The target is a protease inhibitor Inh/omp19 family protein from the Rhizobium/Agrobacterium group, possibly a single domain of it.

Target sequence: ASAPTTTAPMPGAEPGAMAANALDITKESMVGSWRVNGSCDMFLTLTNLGSGSRGGTRGCVGELTAMGSWEVAGKQVLLKDRSGNQLGSVYKTADNRFQGQTSTGQSISLSR

Starting nanobody, numbered sequentially along the chain: EVQLVESGGGLVQAGGSLRLSCVASGITISGHYMAWYRQPPGNERDWVATISPTKTKYADSVKGRFTVSRDNAKNTLYLQMNSLEPEDTATYYCWDDDSVIWGQGTLVTVSS

All structures and binding outcomes here are computed, and none has been measured.

The first candidate combines D97T and D98Q in the binder's CDR3 loop. Neither aspartate has assignable contacts, because the starting design, the current lead, has no reliable pose. Carrying both mutations, the binder is predicted to interact with the target more weakly than the lead does. Exchanging two negative charges for neutral polar groups leaves the pose unresolved.

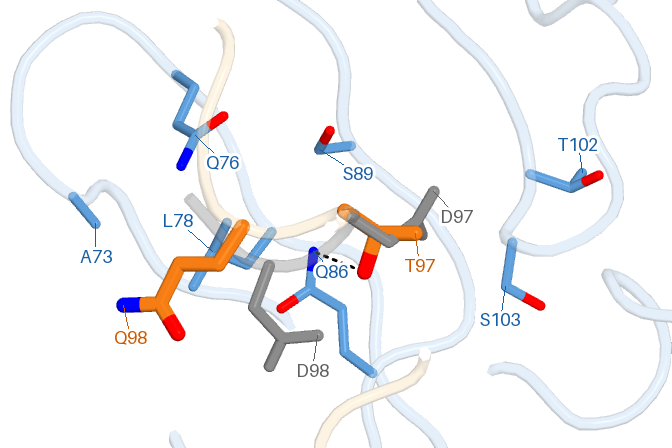
D97T and D98Q near target Q76, L78, Q86 and T102, with the old binder overlaid on the new pose, old side chains gray, new ones orange and target residues blue. Each close-up shows one of several predicted models, with close polar atoms joined by dashes; only those that persist from model to model count as bonds in the text.

D97K reverses the charge of the first of these aspartates. In predicted binding, the variant is impaired. It also lacks a dependable pose, so no contact explains the decline.

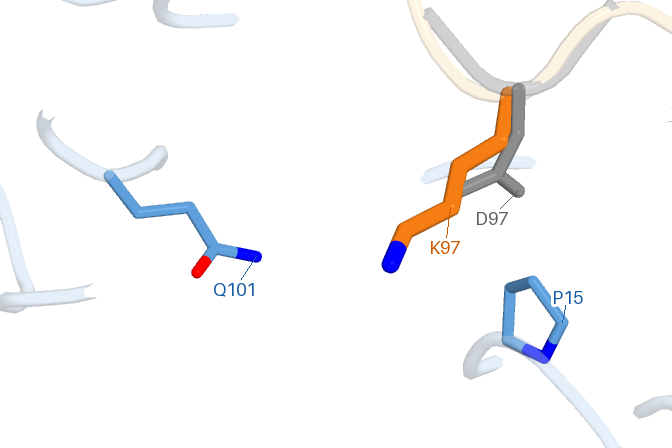
D97K near target P15 and Q101, with the old binder overlaid on the new pose.

D97L puts a hydrophobic side chain of similar size in the same place. According to the model, it probably impairs recognition of the target. The binder's placement is still uncertain.

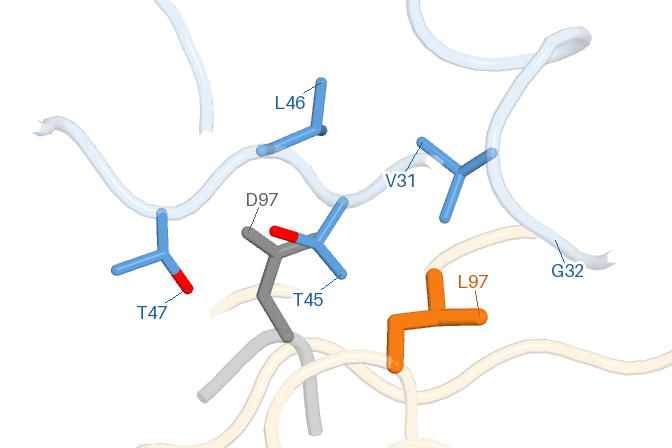
D97L with target V31, G32, T45, L46 and T47.

S99Y replaces a small CDR3 serine, also without known contacts, with an aromatic residue. The mutant is classed as affinity-reducing in the prediction. The added ring brings no settled pose.

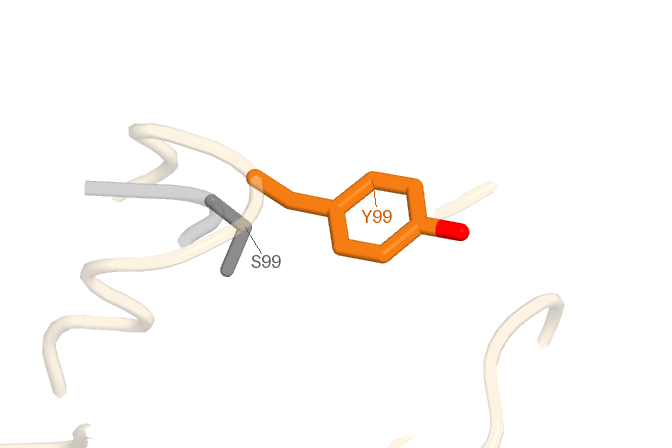
S99Y, with no target residue close enough to draw.

D97G removes the aspartate side chain altogether. With it, the binder forms a weaker modelled interaction than the current lead. There is again no trustworthy pose, but threonine, lysine, leucine and glycine have all appeared in poorer candidates, which suggests that aspartate supplies something they lack.

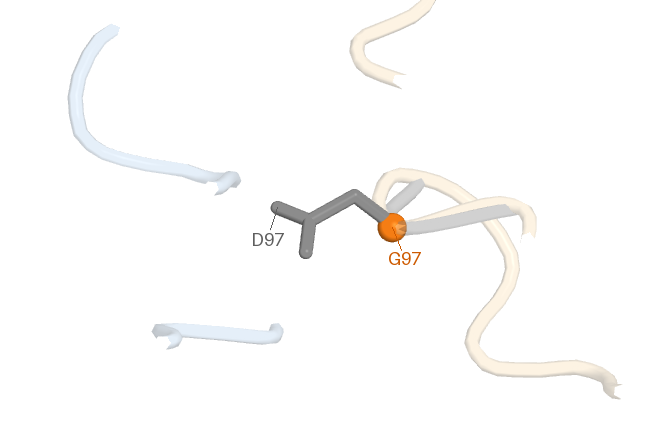
D97G, with the old binder overlaid on the new pose and no target residue close enough to draw.

D98W exchanges the neighbouring aspartate, still unplaced against the target, for tryptophan. Predicted binding is improved, and this candidate becomes the current lead. A defined pose emerges, in which the backbone of W98 hydrogen-bonds to target R54. Any residue could in principle offer that backbone, so the indole may help indirectly, by settling the loop or lying against the arginine.

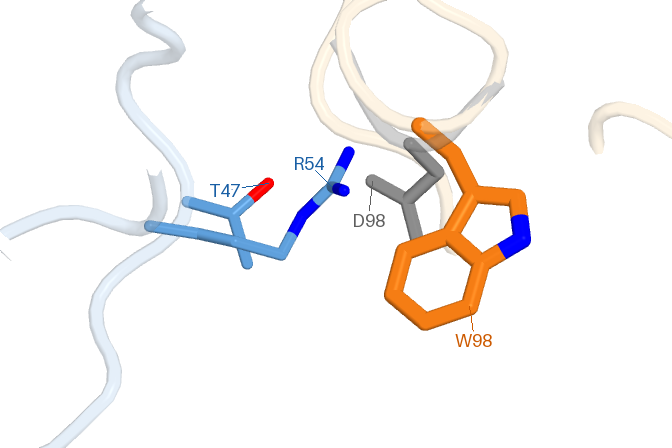
D98W with target T47 and R54.

The next candidate pairs Y33L in CDR1 with V100I in CDR3. In the lead, Y33 rests against target L46 and T47, and V100 against target F43. The model indicates that the pair greatly enhances recognition, and both mutations are carried forward. L33 touches only L46, while I100 keeps F43 and also reaches target T45. A hydrogen bond from binder E44 to target N96 is lost. Leucine may fit more snugly than tyrosine, and isoleucine's extra carbon may fill a gap, but neither can be credited separately.

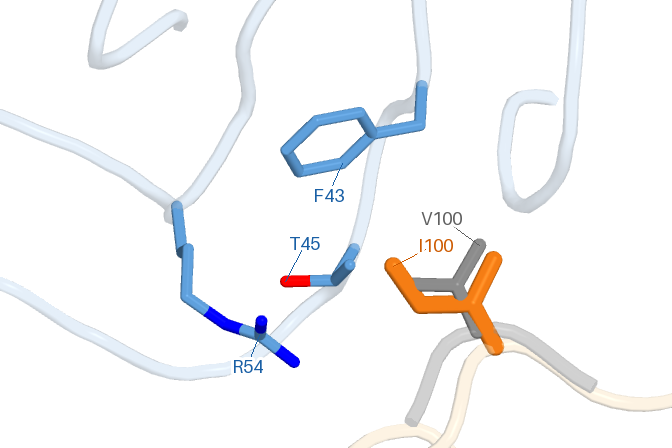
V100I with target F43, T45 and R54.

L33F restores an aromatic ring where the binder's leucine meets target L46. The prediction classes this mutant as strongly affinity-reducing. F33 still contacts L46, so the partner alone does not explain the loss. A broad, rigid ring probably suits the space less well than leucine.

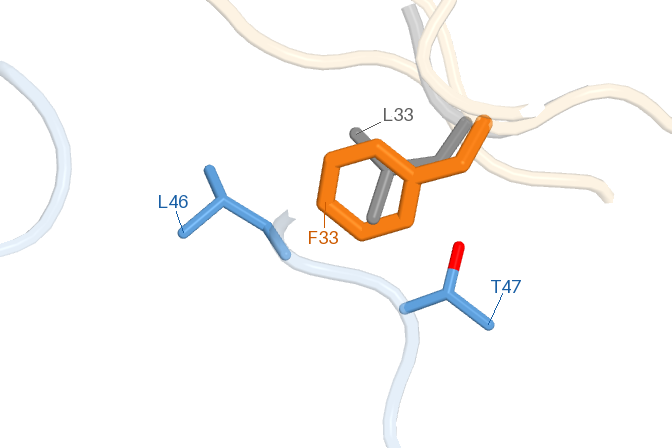
L33F with target L46 and T47.

L33I comes together with T50E in CDR2. Binder L33 lies against target L46, which binder T50 only grazes. Carrying the pair, the binder is expected to interact far more weakly than the current lead. It no longer docks in a reliable way. Isoleucine branches closer to the backbone, and glutamate brings a charge near a hydrophobic residue, so either could be responsible.

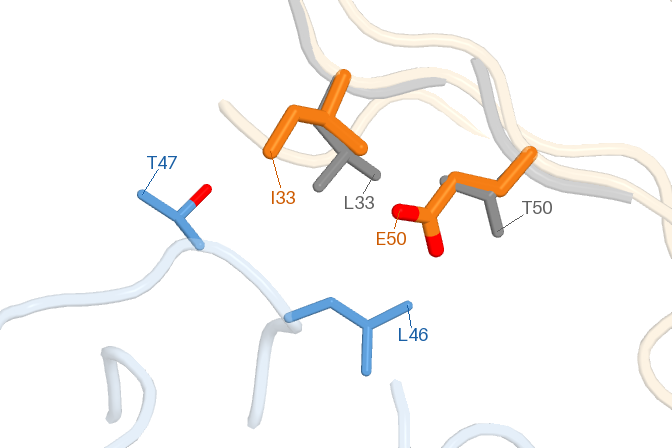
L33I and T50E laid onto the earlier design's pose, with target L46 and T47.

L33M offers target L46 a flexible, unbranched chain in place of leucine. In computed binding, the variant is impaired. M33 keeps the contact, and the loss is smaller than with phenylalanine. Hydrophobicity alone seems insufficient here, and leucine's shape probably matters.

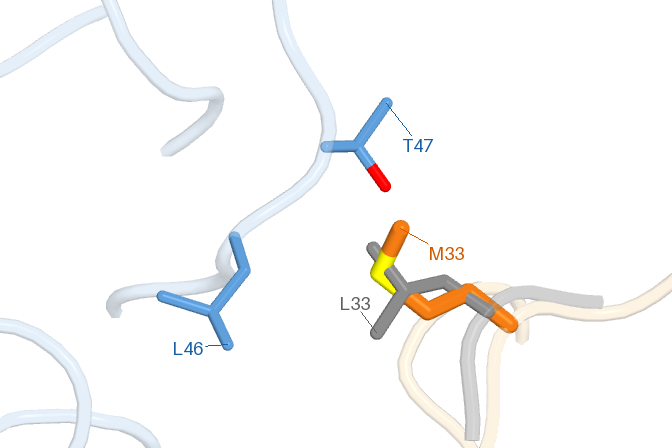
L33M with target L46 and T47.

Another candidate joins L33M to K57I in CDR2. In the lead, L33 contacts target L46 and K57 forms a salt bridge with target E28. According to the model, the combination severely impairs recognition. The binder shifts, with M33 touching target E28, V31 and L46, and I57 touching target S29. Binder Y37 loses its hold on E28 and V31 and instead hydrogen-bonds to the backbone of target S33, while binder E44 and W47 meet target R35 and R112, respectively. These new contacts do not compensate. Since L33M alone costs less, the salt bridge probably helps anchor the original pose.

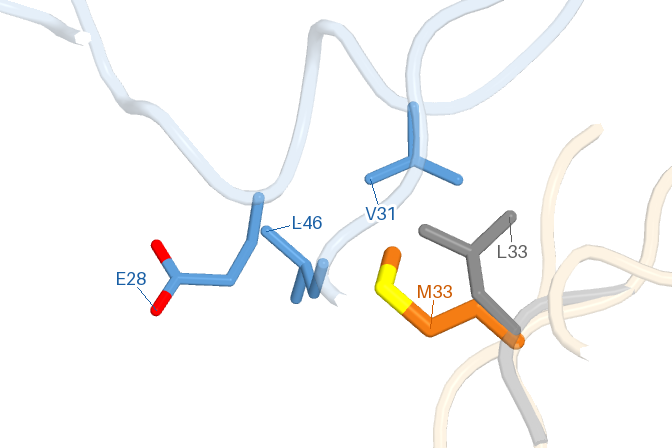
L33M with target E28, V31 and L46, with the old binder overlaid on the new pose.

W95Y and D97H alter two CDR3 residues. In the current lead, W95 rests on target V31. D97 hydrogen-bonds to the side chains of target T45 and T47 and the backbone of L46 and T47, packs against T45 and L46, and bonds through its own backbone to R54. This mutant is predicted to be strongly affinity-reducing. No dependable pose remains. Histidine is unlikely to reproduce the bonds of a compact carboxylate, which would also fit the earlier results at position 97, though the smaller ring at 95 may contribute.

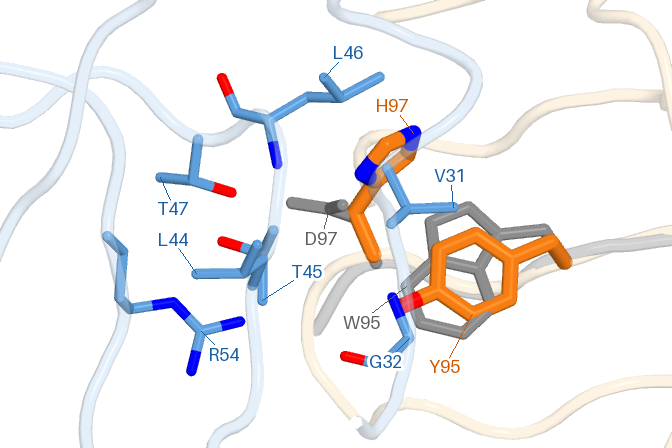
W95Y and D97H laid onto the earlier design's pose, with target V31, T45, L46, T47 and R54.

M34N makes a CDR1 residue polar at a position with no consistent target contact. With this mutation, the binder's predicted interaction roughly matches that of the current lead, which is retained. N34 makes no lasting contact either, which probably explains the indifference.

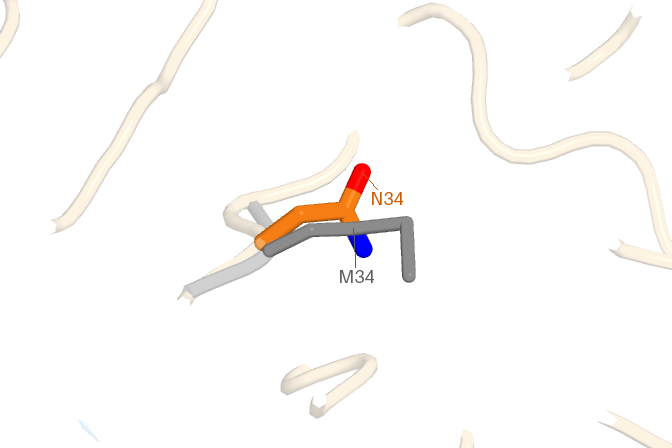
M34N, with no target residue close enough to draw.

L33Q and W95L change the binder residues that cover target L46 and V31, respectively. Modelled binding is greatly impaired. The pose becomes uncertain, plausibly because one hydrophobic contact turns polar while the other shrinks. Their separate costs are unknown.

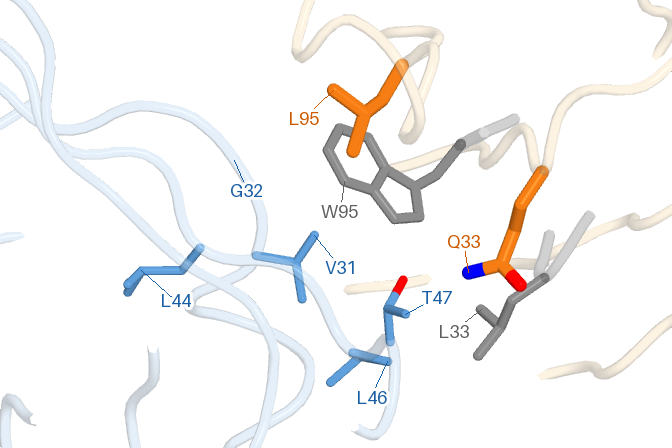
L33Q and W95L with target V31, G32, L44, L46 and T47.

L33I is next paired with I100P. The lead's L33 meets target L46, and its I100 spans target F43 and T45. The model suggests that these mutations impair recognition. I33 keeps L46, but P100 touches only T45, and binder Y37 stops packing against target E28. Proline probably lacks the reach for F43, although isoleucine at 33 may share the blame.

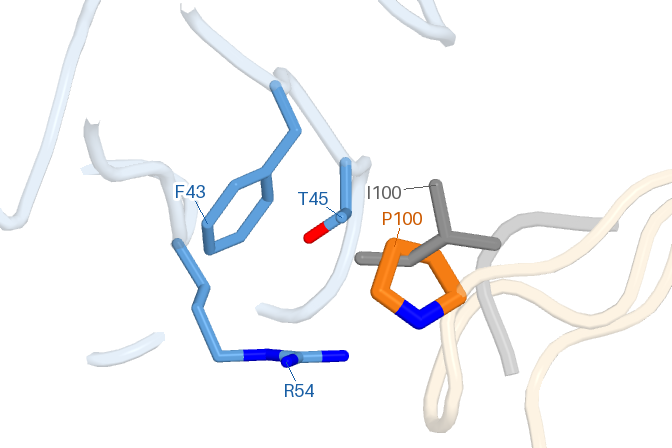
I100P with target F43, T45 and R54.

T50Y enlarges the CDR2 threonine that only brushes target L46. The mutant is classed as affinity-enhancing in the prediction and becomes the current lead. Y50 packs against both target E28 and L46. Its ring probably fills space that threonine leaves open, without the charge that glutamate brought to this position.

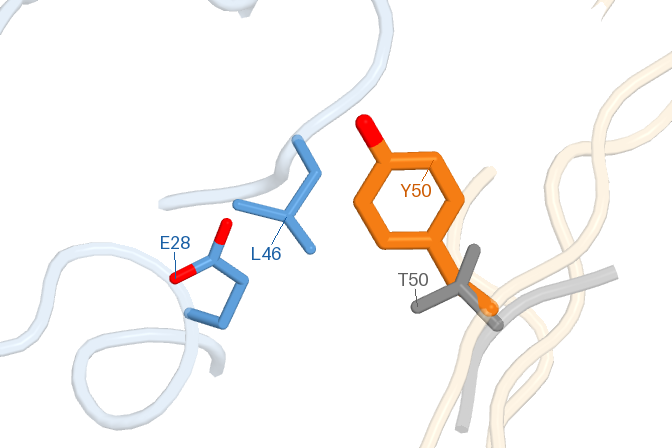
T50Y with target E28 and L46.

The best design overall carries Y33L, T50Y, D98W and V100I. It has a confidently modelled interface and is predicted to bind far better than the starting nanobody.

Final sequence: EVQLVESGGGLVQAGGSLRLSCVASGITISGHLMAWYRQPPGNERDWVAYISPTKTKYADSVKGRFTVSRDNAKNTLYLQMNSLEPEDTATYYCWDDWSIIWGQGTLVTVSS

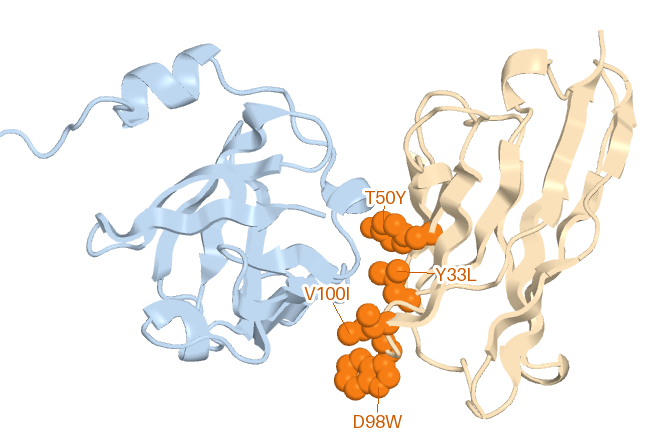
The whole final complex, with the target pale blue, the binder pale orange and the side chains that differ from the start as orange spheres.

For this target, the predictions favor close hydrophobic packing around a few polar anchors. The target's T45 to T47 loop calls for aspartate at binder position 97 to make hydrogen bonds, with leucine at 33 and tyrosine at 50 against target L46. The target's helical E28 pairs with a positive charge at binder 57, is flanked by binder Y37, W47 and Y50, and hydrogen-bonds through its backbone to Y37. Target V31 is covered by the binder's aromatic Y37, W95 and W102. On the target's strands, R54 suits tryptophan at binder 98, which both packs and bonds to it in the final model, and F43 suits a branched hydrophobic residue such as isoleucine at 100.

The predictions discourage replacing binder D97 or putting phenylalanine or methionine at 33. On the less direct evidence of paired mutations, they also discourage removing the charge at 57, shrinking W95, or placing isoleucine or glutamine at 33, glutamate at 50 or proline at 100.